The target is a sigma-70 family RNA polymerase sigma factor from Ilumatobacter sp., possibly a single domain of it.

Target sequence: MNDITRVLFAAQDGDPTAFERFVQLTIDDVTRFCHYLGDRDHVEDLVQDTYLRALRGLHTFRGDNTAKSWLLTIARRSCADSINSQQRARRTELTRRHHTNHTTLVDTELLLDELPDDQRYAFVLTQLLGYRYGEAAAISDCAVGTIRSRVSRARAHLAHLITQAEQAG

Starting minibinder: MSDLPVTLRTLKRFLAIRALGYKIQYQREGASPEEVDRIFDNLERYFVGRLESGIELTVDEFFEIMDRARARNFRAARRRR

Predicted structure:
């Protein structure tokens, strides 16, 4: 059992400072998750919503998965419930018209936004954020083989998008 | 599963995707962005050399090579800790 999971159990058991410590240990992961997989215009709101939901559901944590995987499952739900998910696709289309080579980080984010949600989640969790395929499966509530398939399709989709962009240029 | 080619024109965009992930992951291990940049300069030279020699590179091969490079560099960083 890792330190983050021990801290969450302590919060569940009533340690008055443990939940704040849990937030401090995990907020960078939740923020990155919301940035890449949620609405970038509302990352702070999504992070706050994630922790409000986690606090309300604290009694549901059983340790079947790590505390971080449990938390990111909640973050996934916060991001999915956001009314701005449809606006990401529209914003991606508009922003693409102003690309420069000196903004490669922004270009990468726009490419990821073009992926179907399941492919983007699997790719971001494993390839950008570095979670193991089993962890990504737990967060996504699916089989490990499904994560592998989604990553493979995400890679092919990104290749297609990159190739098309070079042909249009 | 992608047989699409990586070309000299597309290589930098493929590398940028992987570099973003490396920076995030290696930041947690205490590696500097400059160390990641040096790793990627070396990888770019390798891929450019391969492509200029006429050796085909598929997208699947690109990601496989990058996965192996990440595993090697991640293991080395852990040992220094």

All structures and outcomes here are computed predictions, unconfirmed by experiment.

The first trial changes binder Arg13 to Gln and Phe63 to Met. Next to the starting baseline, the variant is predicted to bind far worse. Arg13 originally rests against target Ile162, and Phe63 against target Phe123 and Arg155. The variant cannot be placed reliably, so its contacts are unknown.

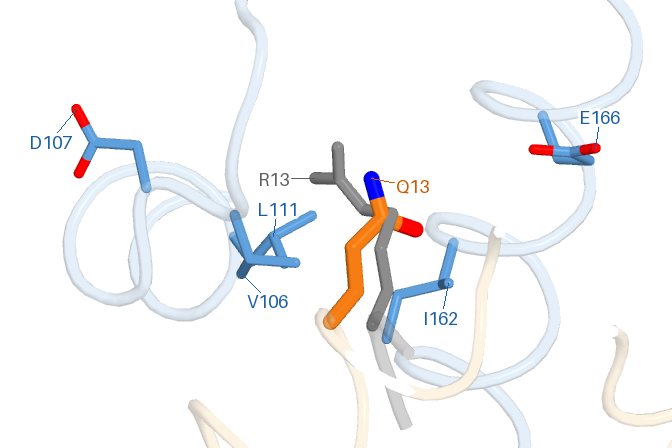
Arg13 to Gln, with the old side chain gray, the new one orange, and target residues including Leu111, Ile162 and Glu166 blue. In every panel, a dashed line is a polar contact in that particular model; a bond that most other predictions lack is treated as absent in the text.

With Arg9 to Lys and Arg13 to Phe, the modelled design seems a much weaker binder. Lys9 keeps target Glu166 and adds Ile162, while Phe13 keeps target Ile162 and adds Thr108, Leu111 and Leu158. Binder Thr10, Phe14 and Ala16 each lose a contact, so the ring may displace its own helix.

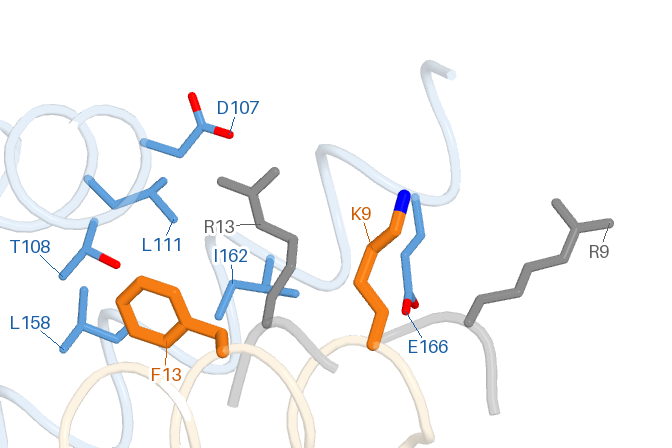
Arg9 to Lys and Arg13 to Phe, with target Leu111, Leu158, Ile162 and Glu166.

Changing Arg9 to His and Ala16 to Leu leaves predicted binding far weaker. The positions keep their respective target partners, Glu166 and Thr104, but losses elsewhere include the hydrogen bond from binder Gln25 to the backbone of target Gln127. The damage may be indirect.

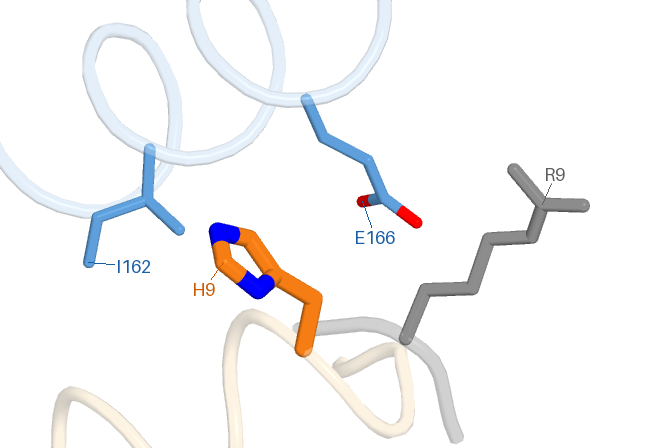
Arg9 to His, with target Ile162 and Glu166.

Against the baseline, the Thr10 to Arg and Gly21 to Phe variant is expected to bind far worse. Thr10 lies against target Ile162 and Glu166, and Gly21 grazes target Gln127 and Leu128. A ring may not fit there, though no dependable complex emerges to show it.

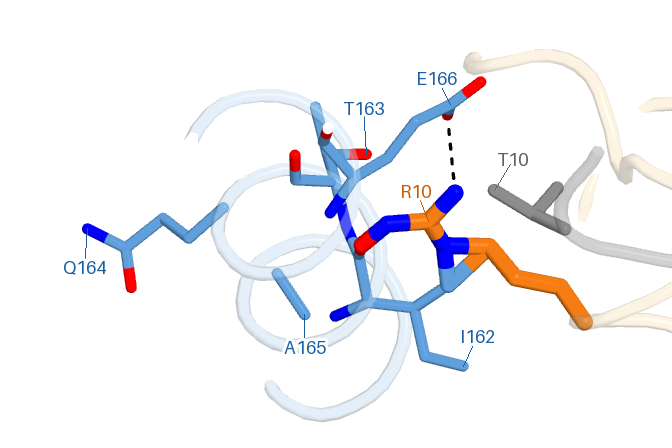
Thr10 to Arg, with target Ile162, Thr163 and Glu166.

The Ile17 to Leu and Arg18 to Glu variant, modelled with the target, seems a stronger binder. In the binder's first helix, Leu17 keeps target Phe123 but leaves Thr108. Position 18 gives up a hydrogen bond to target Gln127 and just reaches Arg155, whose positive charge plausibly suits Glu better than Arg. Neither substitution is isolated, and both enter the baseline.

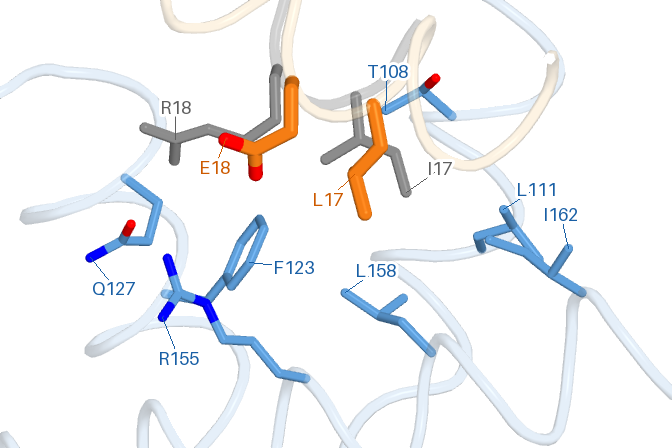
Ile17 to Leu and Arg18 to Glu, with target Thr108, Phe123, Gln127 and Arg155.

Thr10 to Asp with Val59 to Tyr leaves a much weaker predicted binder, with no reliable placement. Asp may repel target Glu166, which Thr10 touches, and Tyr may be too large where Val59 meets target Ala159.

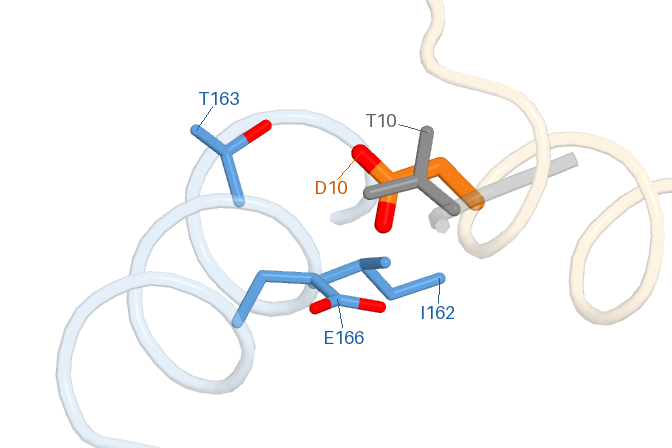
Thr10 to Asp, with target Ile162, Thr163 and Glu166.

Compared with the baseline, Ala16 to Leu with Phe63 to Ala gives far worse computed binding. Leu16 gains contact with target Thr104, Ala63 still touches target Arg155, and binder Glu18 forms a salt bridge to that arginine. A methyl group may nevertheless replace the broad ring poorly.

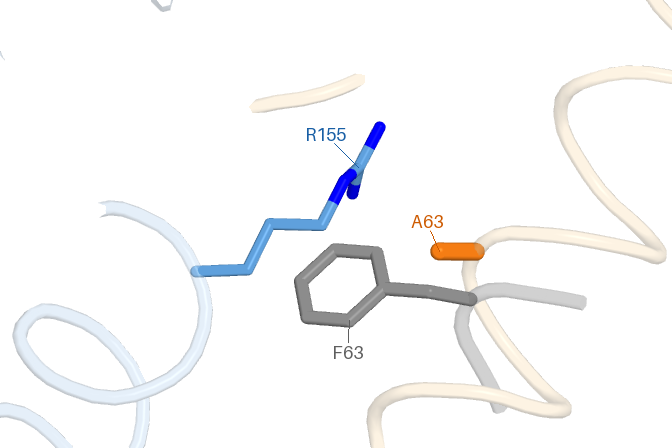
Phe63 to Ala, with target Arg155.

Modelled with Ala16 to Leu and Ile24 to Met, the binder appears weaker. Leu16 again reaches target Thr104, while position 24 shifts from target Leu129 to Tyr36. Binder Gln25 loses both hydrogen bonds to the target backbone, a plausible cost.

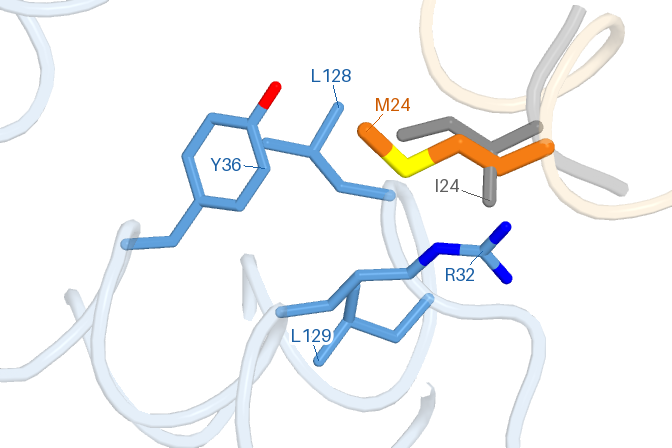
Ile24 to Met, with target Arg32, Tyr36, Leu128 and Leu129.

Arg13 to Lys and Arg70 to Met leave predicted affinity much lower. Lys13 still touches target Ile162 but loses the salt bridge to Glu166, which binder Arg9 takes up. Met70 removes a positive charge near target Arg155 but forfeits a hydrogen bond to Gln127. The lost polar contacts may outweigh that relief.

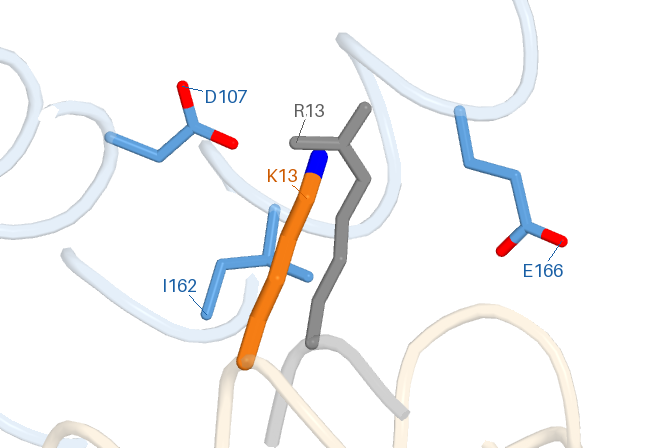
Arg13 to Lys, with target Asp107, Ile162 and Glu166.

Next to the baseline, the Met1 to Trp and Gln25 to Tyr variant is predicted to bind worse. Trp1 settles against target Ala156 and His157, but Tyr25 only brushes target Gly130. The glutamine's hydrogen bonds to the backbone of target Gln127 and Leu128 disappear, probably costing more than the new packing supplies.

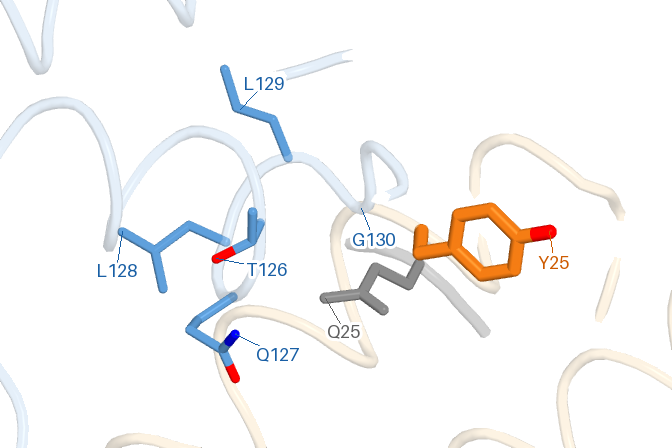
Gln25 to Tyr, with target Gln127, Leu128, Leu129 and Gly130.

The Leu4 to Gly and Phe63 to Met variant, as modelled, seems a far weaker binder. In the baseline, Leu4 reaches from the opening loop to target Ala159 and His160, and Phe63 lies against target Arg155. Removing one side chain and the other's ring may loosen both sites, but the variant's placement is too uncertain to tell.

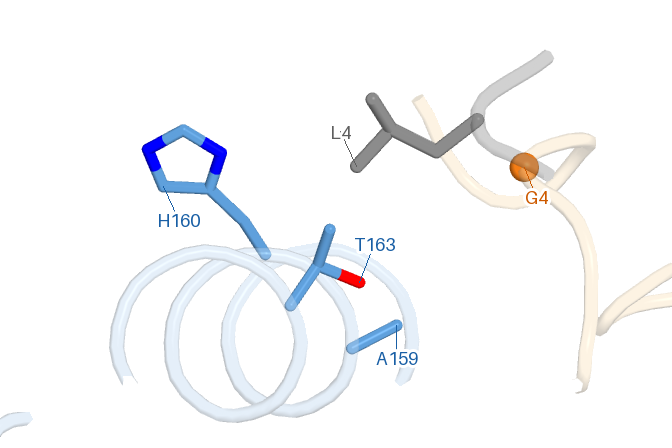
Leu4 to Gly, with target Ala159, His160 and Thr163.

Thr10 to Arg and Phe63 to Trp leave the design a weaker predicted binder. Arg10 adds contact with target Thr163 and a salt bridge to Glu166, and Trp63 stays against target Arg155. These contacts do not explain the decline.

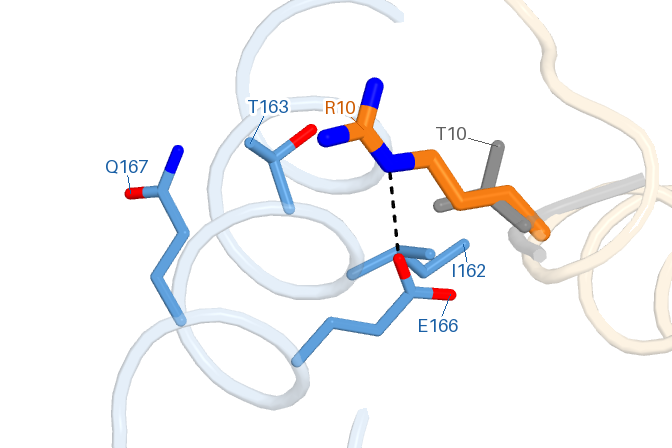
Thr10 to Arg, with target Ile162, Thr163, Glu166 and Gln167.

Against the baseline, the Leu4 to Gln and Asp67 to Asn variant is expected to bind far worse. Gln4 leaves target Ala159 and His160 and only skims Thr163. In the binder's third helix, neutral Asn67 makes a hydrogen bond to target Arg155 where Asp makes a salt bridge. Either loss could contribute.

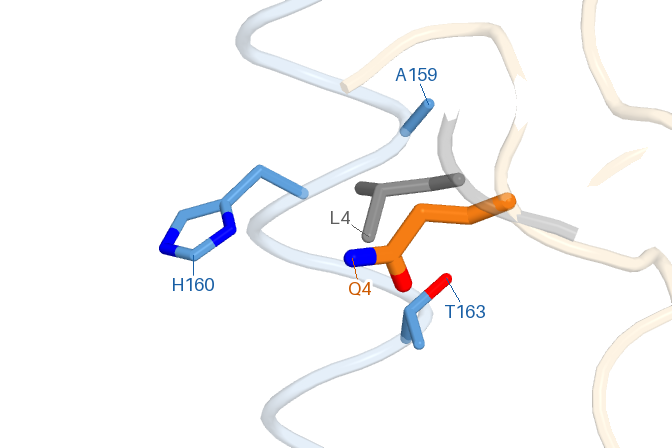
Leu4 to Gln, with target Ala159, His160 and Thr163.

With Leu4 to Ile and Ala16 to Phe, the modelled binder appears weaker. Ile4 keeps target Ala159 but loses His160, while Phe16 reaches target Thr103, Thr104 and Leu105 from a position with no stable partner before. Isoleucine branches closer to the backbone and may fit less well, or the added ring may strain the fit.

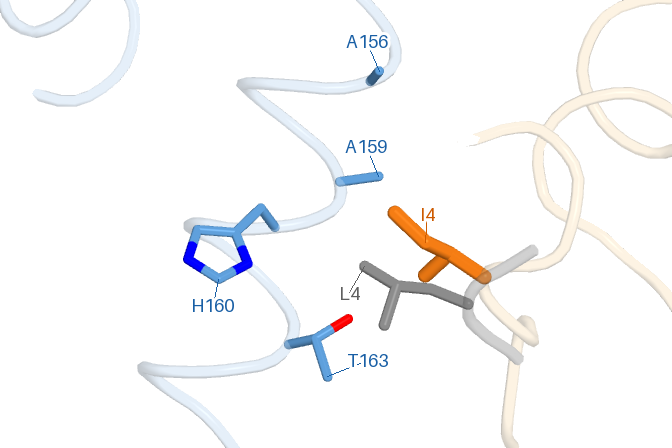
Leu4 to Ile, with target Ala156, Ala159 and His160.

Changing Glu18 to Gly and Asp67 to Glu leaves computed binding much weaker. Glu67 keeps the salt bridge to target Arg155 and adds hydrogen bonds to Gln127 and Tyr133. Position 18 loses its light contact with target Arg155, binder Leu17 slips from target Phe123 to Thr108, and binder Gln25 loses a hydrogen bond. Flexible glycine may unsettle the helix that carries all three.

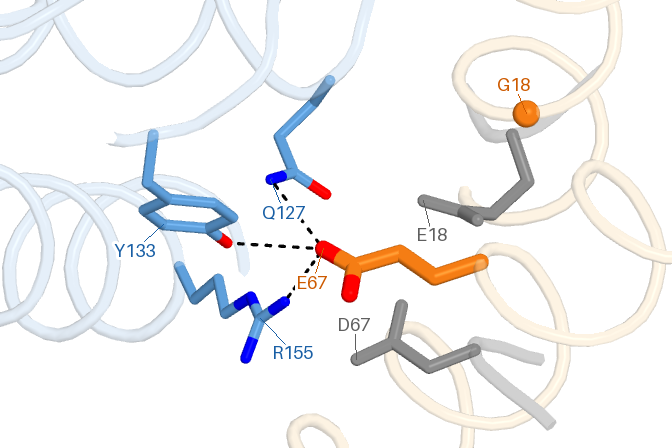
Glu18 to Gly and Asp67 to Glu, with target Gln127, Tyr133 and Arg155.

Next to the baseline, the Ile55 to Arg and Phe74 to Leu variant is predicted to bind better. Position 55 lies in a loop and position 74 in the third helix, and neither touches the target consistently before or after. The contacts offer no explanation, though an effect on the binder's own fold is possible. Both substitutions enter the baseline.

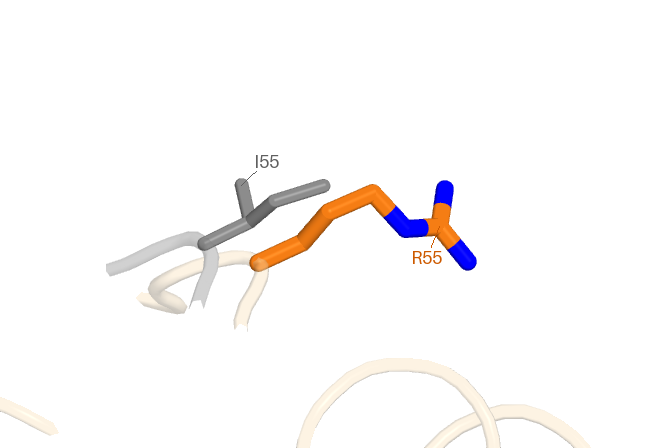
Ile55 to Arg, with no target residue near enough to draw.

The Leu4 to Glu and Ala16 to Gln variant, modelled in the complex, seems about as good a binder as the baseline. Glu4 trades packing against target Ala159 for a hydrogen bond to His160, which may compensate. Gln16, like the alanine, grazes target Thr108, and it just reaches Leu105. Neither substitution is kept.

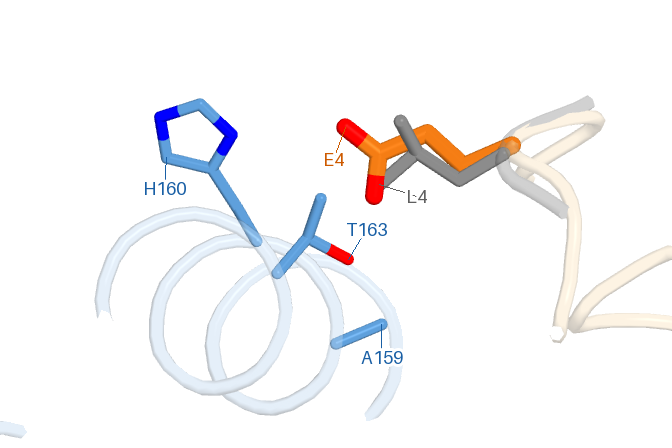
Leu4 to Glu, with target Ala159, His160 and Thr163.

Ser32 to Thr and Ile39 to Leu leave predicted binding about the same. These conservative substitutions, in a loop and the second helix, make no lasting target contact before or after, which probably explains their small effect. The baseline stands.

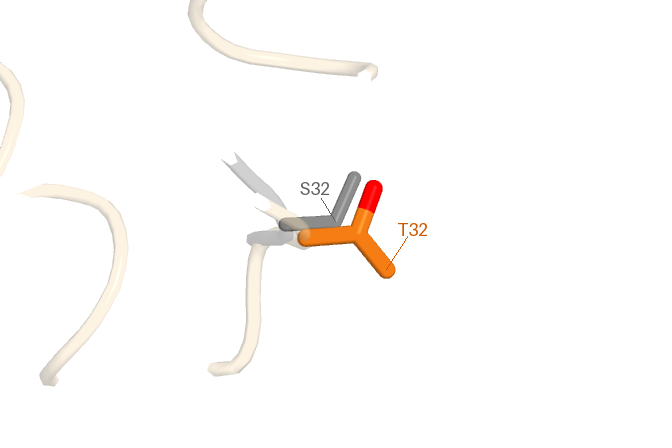
Ser32 to Thr, with no target residue near enough to draw.

The best design carries Ile17 to Leu, Arg18 to Glu, Ile55 to Arg and Phe74 to Leu. It is predicted to bind far better than the starting design, with a confidently modelled interface.

Final minibinder: MSDLPVTLRTLKRFLALEALGYKIQYQREGASPEEVDRIFDNLERYFVGRLESGRELTVDEFFEIMDRARARNLRAARRRR

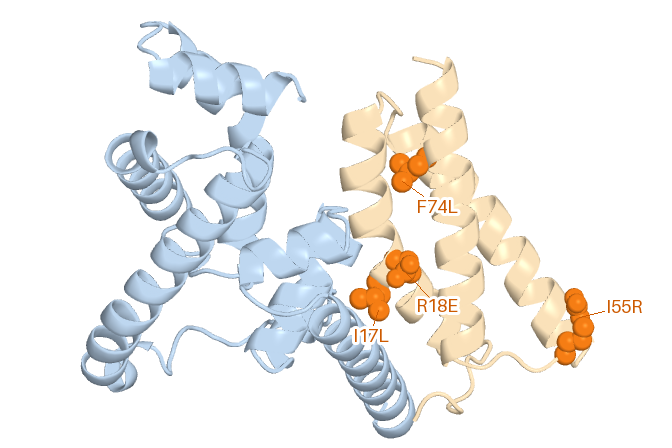
The final complex, with the target pale blue, the binder pale orange and the substituted side chains as orange spheres.

The predictions favor a binder whose first helix presents a hydrophobic face: Phe14 against target Ala159 and Ile162, Leu17 against target Phe123 and Leu158, and Leu20 and Ile24 against target Leu128. Polar residues flank that face. At one end, binder Arg9 and Arg13 pair with target Glu166, with a small, neutral Thr10 beside them. At the other, binder Gln25 and Arg28 form hydrogen bonds to the target backbone from Gln127 to Leu129. Around target Arg155, the favored binder residues are an acidic Asp67, the ring of Phe63 and, together with Leu17, Glu18. Binder Val59 and Leu4 cover target Ala159, although Glu4 is tolerated alongside Gln16.

Because the substitutions come in pairs, the warnings are tentative. The predictions disfavor variants that replace binder Arg9, Thr10, Arg13, Phe63 or Asp67, disturb the hydrogen bonds of Gln25, put glycine at position 4 or 18, or add hydrophobic bulk at position 16, 21 or 59. They generally favor preserving the existing contacts over adding new ones with larger side chains.